Substitutions in a nanobody designed against an archaeal HIT domain-containing protein

The starting design was a nanobody (VHH) modelled with all three CDR loops against its target, a HIT domain-containing protein from Archaea. Every structure and outcome described here was predicted by computation, and none was measured.

Target sequence: MNCIFCKIVKKEIPAKIIFETEKSLAFMDAFPLAKGHSLVVTKTHYEKVQDISKEDNADLFETVRRTISKVDKITDATLLAVHNGKQSGQEVPHVHVHLIPRSSEDSAGPVHSMFPNPPQLSDKDIQTIYEKLKES

Starting design: QVQLVQSGGGLVQAGGSLRLSCAASVRTEFFLAIGWYRQAPGKQRELVADISFDGGTNYADSGKGRFTISRDNAKNTVYLQMNRLKPEDTAVYYCHATWDSFGRREAWGQGTQVTVSS

Computed backbone of the complex, before any changes:
Amino acid sequence: MNCIFCKIVKKEIPAKIIFETEKSLAFMDAFPLAKGHSLVVTKTHYEKVQDISKEDNADLFETVRRTISKVDKITDATLLAVHNGKQSGQEVPHVHVHLIPRSSEDSAGPVHSMFPNPPQLSDKDIQTIYEKLKES
Amino acid sequence: QVQLVQSGGGLVQAGGSLRLSCAASVRTEFFLAIGWYRQAPGKQRELVADISFDGGTNYADSGKGRFTISRDNAKNTVYLQMNRLKPEDTAVYYCHATWDSFGRREAWGQGTQVTVSS
């Protein structure tokens, strides 16, 4: 597997590790969007969040919780983001949680500012989508 | 801030060789792509060669078979070996890297002149 996060987990490529658990690793992003921008990754290679085993998922989000305590020392507010799938912006196909320090002066917007043209949905559209989302 | 520092250009006679270097401030394995573009006077900037994140190489037709791109991960450096140079290869060569698929996060090197005399 030619995955950069797997190589970091195996210590084949150096990274600035912040915190490590049995199933997860937290380290500084190589291309930070803000001072203190960090990543938390699963040690096992999973491409999408829904593929993570129950145990690894619990470890991942506990590691996120504990890492945020460190990251919040920068600006006291952290944006959590997961690009889940290539079309959402996932460029490395290995689950990673972005921890991005935010401040009132960073000129970045909240998540909704990424979507200037939200859809206008009829009640019928909403019901159809709802029924599809409830399908097993 | 990602910085790309170039070296290795200059004047060479046709048929000669040059090796361009581009040292990055981060490990080059983190880029989605890193390589070279060139711009001759009065022309658009064009791709010469690059290396993608998975190690794949891509070459423009103009240099295919004469140019080789490689990298040294220990030095965070990418090289363009240019052999059998022609006067048509005369241009400013720019190192370029990108690290998102939308192309909005990118860096350019300062540029280096390559001049091939006949």

Residues are numbered sequentially along each chain, not by an antibody scheme. Binder residues V2 (framework), V26, F30 and F31 (CDR1), and W99 and R105 (CDR3) clustered around target F31. Binder R105 also hydrogen-bonded to that residue's backbone and lay against target L33. In CDR1, R27 met target I13 and P14, F30 reached target I4, I8 and A30, and L32 rested on target E91. Binder S101 (CDR3) formed hydrogen bonds with target E91, and the backbone of D54 (CDR2) bonded to target N2.

(1) W99V, in CDR3, underperformed the starting design in silico. The tryptophan had packed against target F31, and with valine the nanobody could not be placed reliably. A short, branched side chain probably could not fill the space beside the target's ring.

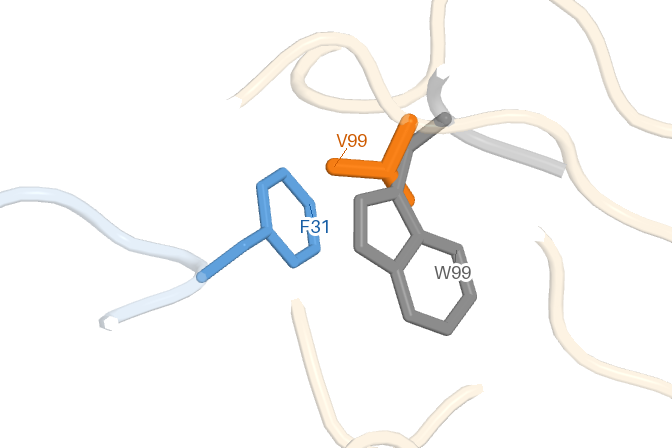
W99V beside target F31, with the old side chain in gray, the new one in orange and the target residue in blue. In every panel, a dashed line is a polar contact in that particular model; only those that persist from model to model count as bonds in the text.

(2) The variant carrying F31P in CDR1 and D54I in CDR2 underperformed the start. Binder F31 had touched target F31 and the D54 backbone had bonded to target N2, but no dependable arrangement emerged afterwards. Proline removes an aromatic ring and constrains the backbone, while isoleucine makes a polar site hydrophobic; either could have been responsible.

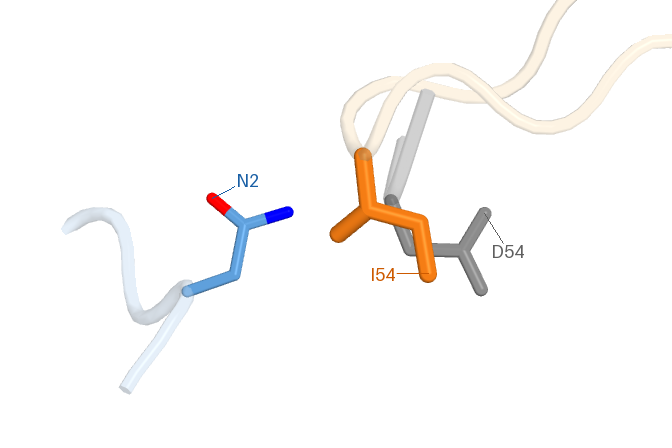
D54I near target N2, with the variant laid onto the earlier design's pose.

(3) Combining E29H in CDR1 with D54E gave a variant that underperformed the starting design. Binder E29 had only grazed target I4 and I13, and D54E lengthened the side chain near target N2 while keeping its charge. The new pose was uncertain, and the old contacts did not explain the decline.

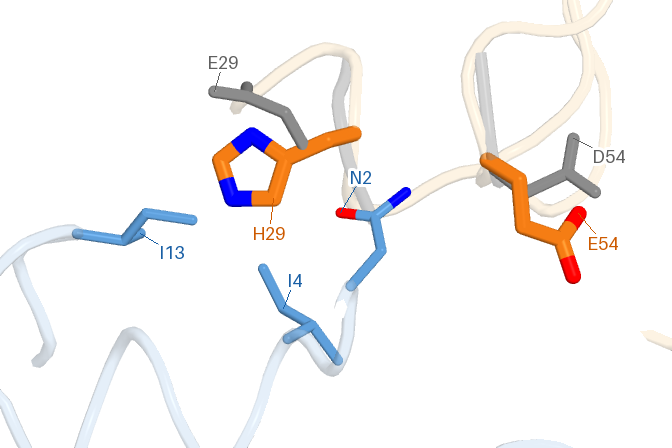
E29H and D54E superimposed on the earlier pose, with target N2, I4 and I13.

(4) D54N with the CDR3 substitution F102D underperformed in silico. The pair removed a charge near target N2 and put one in place of a ring that had no persistent target contact. The variant did not settle into a reliable pose, and the two effects could not be separated.

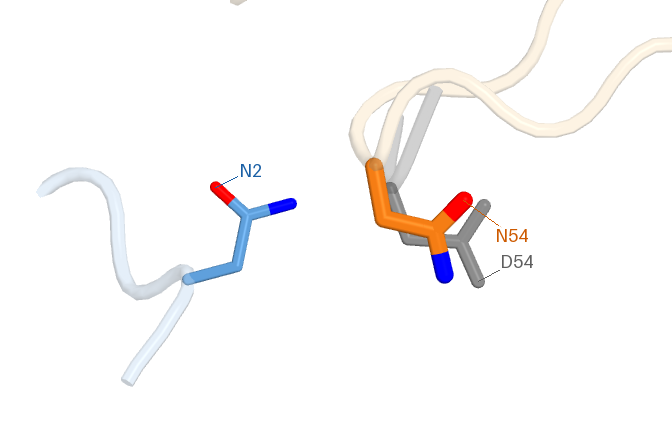
D54N and target N2, with the variant overlaid on the earlier pose.

(5) W99F outperformed the starting design by a wide margin in silico and became the best design so far. Phenylalanine kept the packing against target F31, but the nanobody shifted. Binder F30 gained target I13, and F53 in CDR2 gained target C3 and I4. Binder R27 left target I13, and both the packing of L32 and the backbone hydrogen bond of S101 with target E91 were lost. Taken with W99V, this suggested that position 99 needed an aromatic ring, with the smaller ring allowing a better overall fit.

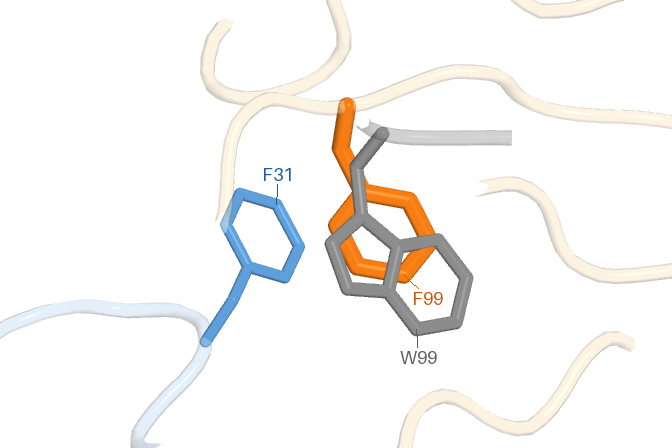
W99F next to target F31.

(6) F31L, made on the W99F design, underperformed it greatly. Binder L31 still touched target F31, so mere contact was not enough. A flat aromatic face probably suited the target's ring, or supported CDR1, better than a branched aliphatic group.

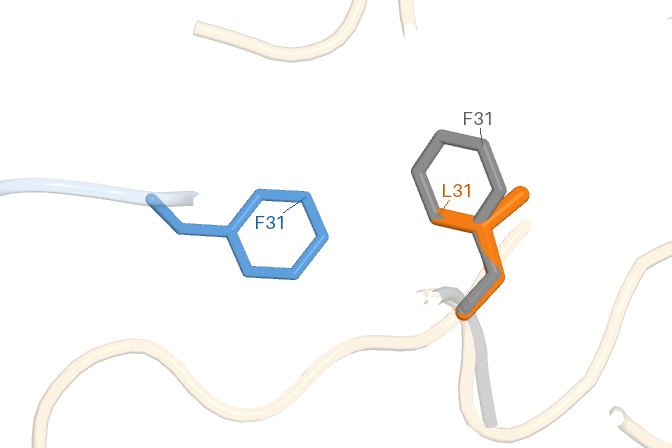
The binder substitution F31L beside target F31.

(7) L32F and S101D together markedly underperformed the best design so far. In the shifted pose, binder L32 had lightly brushed target I4, E91 and V92, while S101 had lain against target F31 and hydrogen-bonded to its backbone. No trustworthy pose was found for the variant. Crowding by the new ring or an unsatisfied charge on the aspartate were both plausible causes.

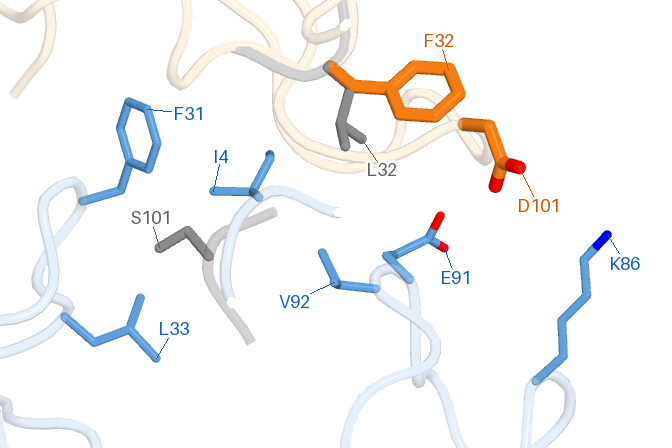
S101D and L32F laid onto the earlier pose, among target I4, F31, L33, K86, E91 and V92.

(8) With F30L in CDR1 and D100E in CDR3, the variant outperformed the W99F design in silico, and both substitutions were carried forward. Binder L30 kept target A30 and F31 but gave up I8 and I13. Binder D100 had packed against target E91 and V92; E100 kept V92 and hydrogen-bonded to target H96, presumably through its longer reach. Binder L32 now packed against target I4 and E91, while S101 stopped packing against target F31. Neither substitution could be credited alone.

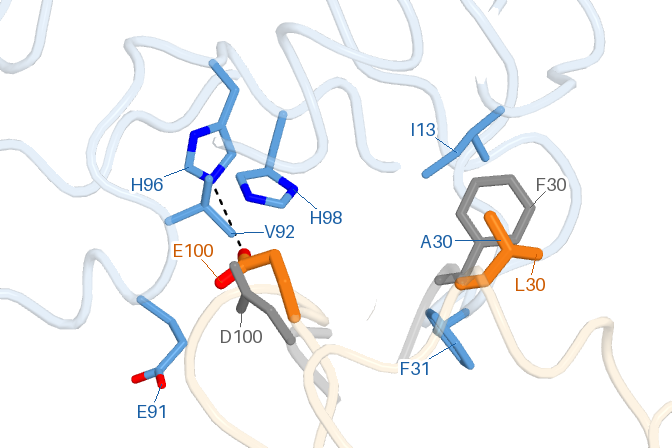
F30L and D100E with target I13, A30, F31, E91, V92, H96 and H98.

(9) L32P strongly underperformed the new best design so far. Proline retained target I4 but lost E91, while binder E100 left target H96 to pack against E91 and bond to its backbone. Proline's short reach and rigid backbone may have disturbed the way CDR1 sat on the target.

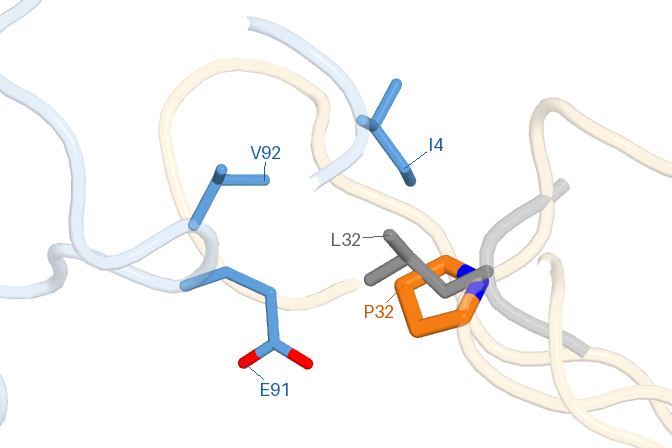
L32P beside target I4, E91 and V92.

(10) The pair L32F and F99M underperformed by a large margin. Binder L32 had contacted target I4 and E91, and F99 had contacted target F31; the variant's placement was unresolved. Losing the ring at 99 fitted the lesson of W99V, but L32F had also been present in variant 7, so either might have done the damage.

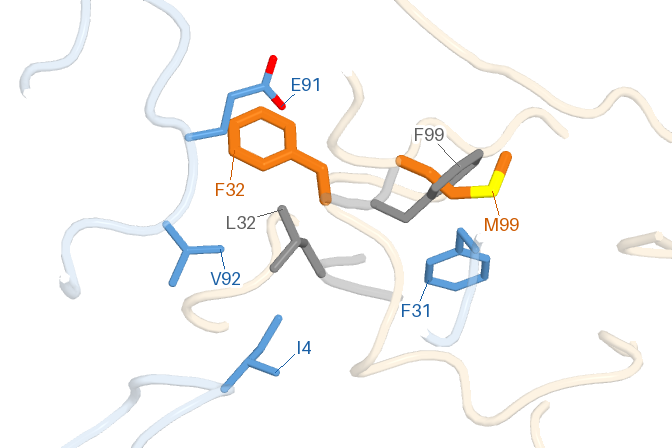
L32F and F99M with target I4, F31, E91 and V92.

(11) R27Y with F53Y performed about the same as the best design so far and was not kept. Binder Y27 stayed on target P14. Binder F53 had packed against target N2, C3, I4 and K7, whereas Y53 packed against C3 and I4 and made a backbone hydrogen bond to K7. Among other changes, binder E29 gained a salt bridge to target K7, and E100 exchanged its bond to target H96 for one to the E91 backbone. Both positions appeared to tolerate tyrosine, although opposing effects could have cancelled.

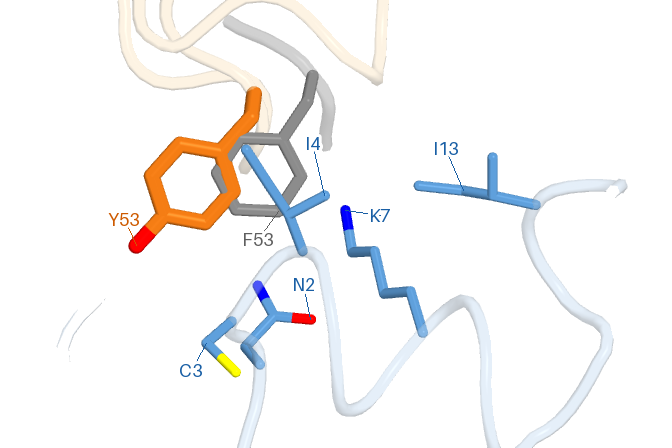
F53Y against target N2, C3, I4, K7 and I13.

(12) A variant with L30Y and R105T substantially underperformed in silico. Binder Y30 kept target A30 and F31, added I13 and hydrogen-bonded to the P14 backbone. Binder R105 had by now only skimmed target F31 and L33, and T105 lay against target E91 instead. Meanwhile binder L32 and R104 lost their packing on E91, and S101 lost its bond to the target F31 backbone. These losses may have outweighed the new contacts.

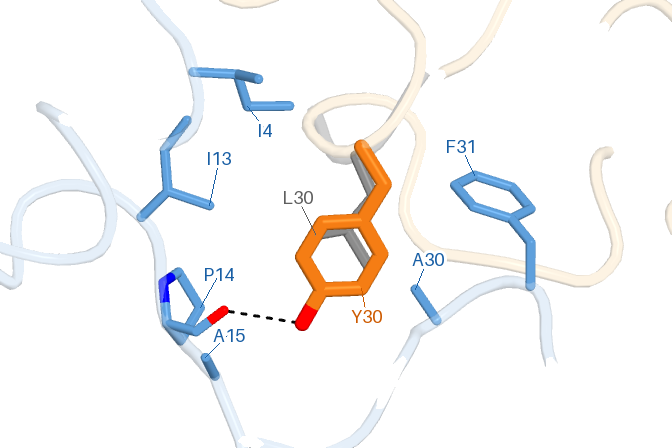
L30Y among target I4, I13, P14, A15, A30 and F31.

(13) F53Y and G55D, both in CDR2, roughly matched the best design so far, which was retained. Binder Y53 packed against target C3, I4 and K7, and D55, like the glycine, made no lasting target contact. Binder E100 again traded target H96 for the E91 backbone without overall cost, suggesting that the H96 bond was replaceable.

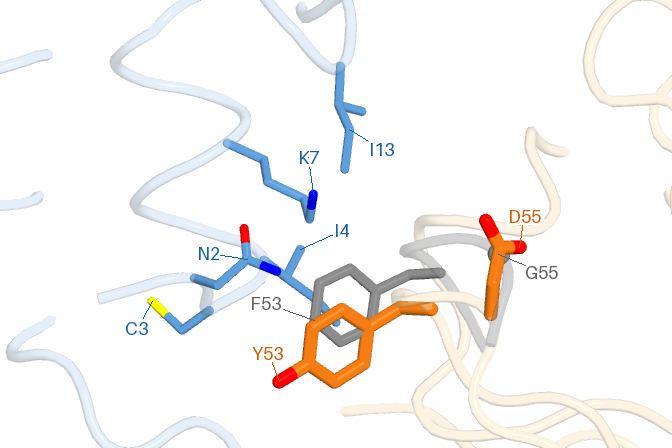
F53Y and G55D with target N2, C3, I4, K7 and I13.

(14) When R27Y was paired with G103R in CDR3, the variant underperformed heavily. Binder Y27 kept target P14. Binder G103 had sat just within reach of target H83, G89 and E91, whereas arginine found no stable partner on the target. Elsewhere, binder F53 lost its packing on target K7. Because R27Y had been tolerated in variant 11, G103R was the likelier cause, perhaps because the loop needed glycine's small size or flexibility.

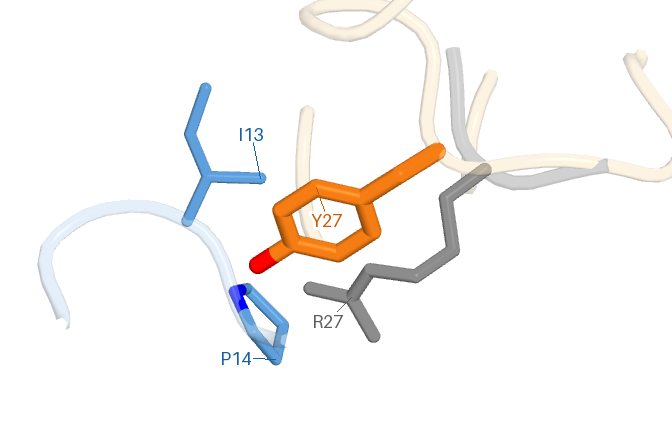
R27Y beside target I13 and P14.

(15) F102T plus R105M, both in CDR3, greatly underperformed the best design so far. Binder F102, without a persistent contact at the start, had come to nestle among target L33, A81, H83, H98 and I100. Threonine reached only L33 and H98, and M105 lost the arginine's faint contacts. Underfilling this largely nonpolar and aromatic pocket was the likeliest explanation, though F102T was not tested alone.

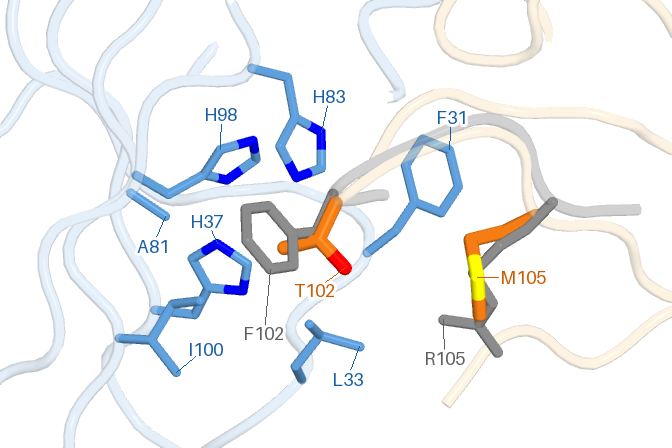
F102T and R105M with target F31, L33, H37, A81, H83, H98 and I100.

(16) F31P combined with D54S underperformed by a wide margin in silico. The substitutions replaced the binder ring lying against target F31 and the aspartate hydrogen-bonded to target N2, and the variant could not be positioned with confidence. The result echoed variant 2, and F31L had already suggested that losing this ring could be costly by itself.

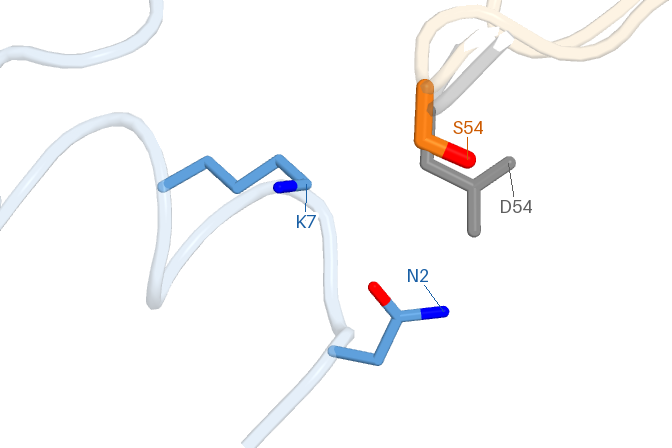
D54S near target N2 and K7, with the variant superimposed on the earlier pose.

The best design overall was variant 8, carrying F30L, W99F and D100E. It far outperformed the start in silico, and its interface was predicted with moderate confidence.

Final design: QVQLVQSGGGLVQAGGSLRLSCAASVRTELFLAIGWYRQAPGKQRELVADISFDGGTNYADSGKGRFTISRDNAKNTVYLQMNRLKPEDTAVYYCHATFESFGRREAWGQGTQVTVSS

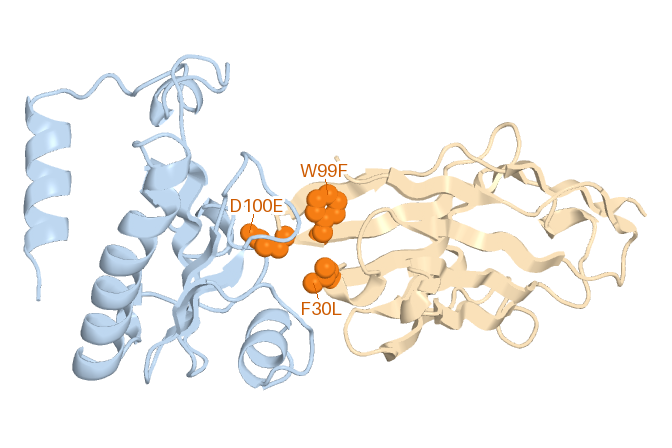
The final complex, with the target in pale blue, the binder in pale orange and the side chains that differ from the start as orange spheres.

The predictions favored a hydrophobic cluster around target F31, built from binder V2, V26, L30, F31 and F99. The clearest preferences were for phenylalanine over tryptophan or valine at binder position 99, phenylalanine over leucine at 31, and leucine over proline at 32, beside target I4 and E91. Two more rings anchored the modelled interface: binder F102 in the pocket lined by target L33, A81, H83, H98 and I100, and phenylalanine or tyrosine at 53 against target C3, I4 and K7. Polar links ran from binder D54 to target N2, S101 to the target F31 backbone and E100 to target H96, with a salt bridge from binder R104 to target E91.

The predictions disfavored proline at binder position 32 and the loss of the rings at 31 and 99. Replacing binder D54, S101, F102, G103 or R105 also accompanied poorer outcomes, although only in paired substitutions. Positions 27 and 55 seemed more permissive, and an added hydrogen bond or salt bridge did not by itself signal better predicted binding.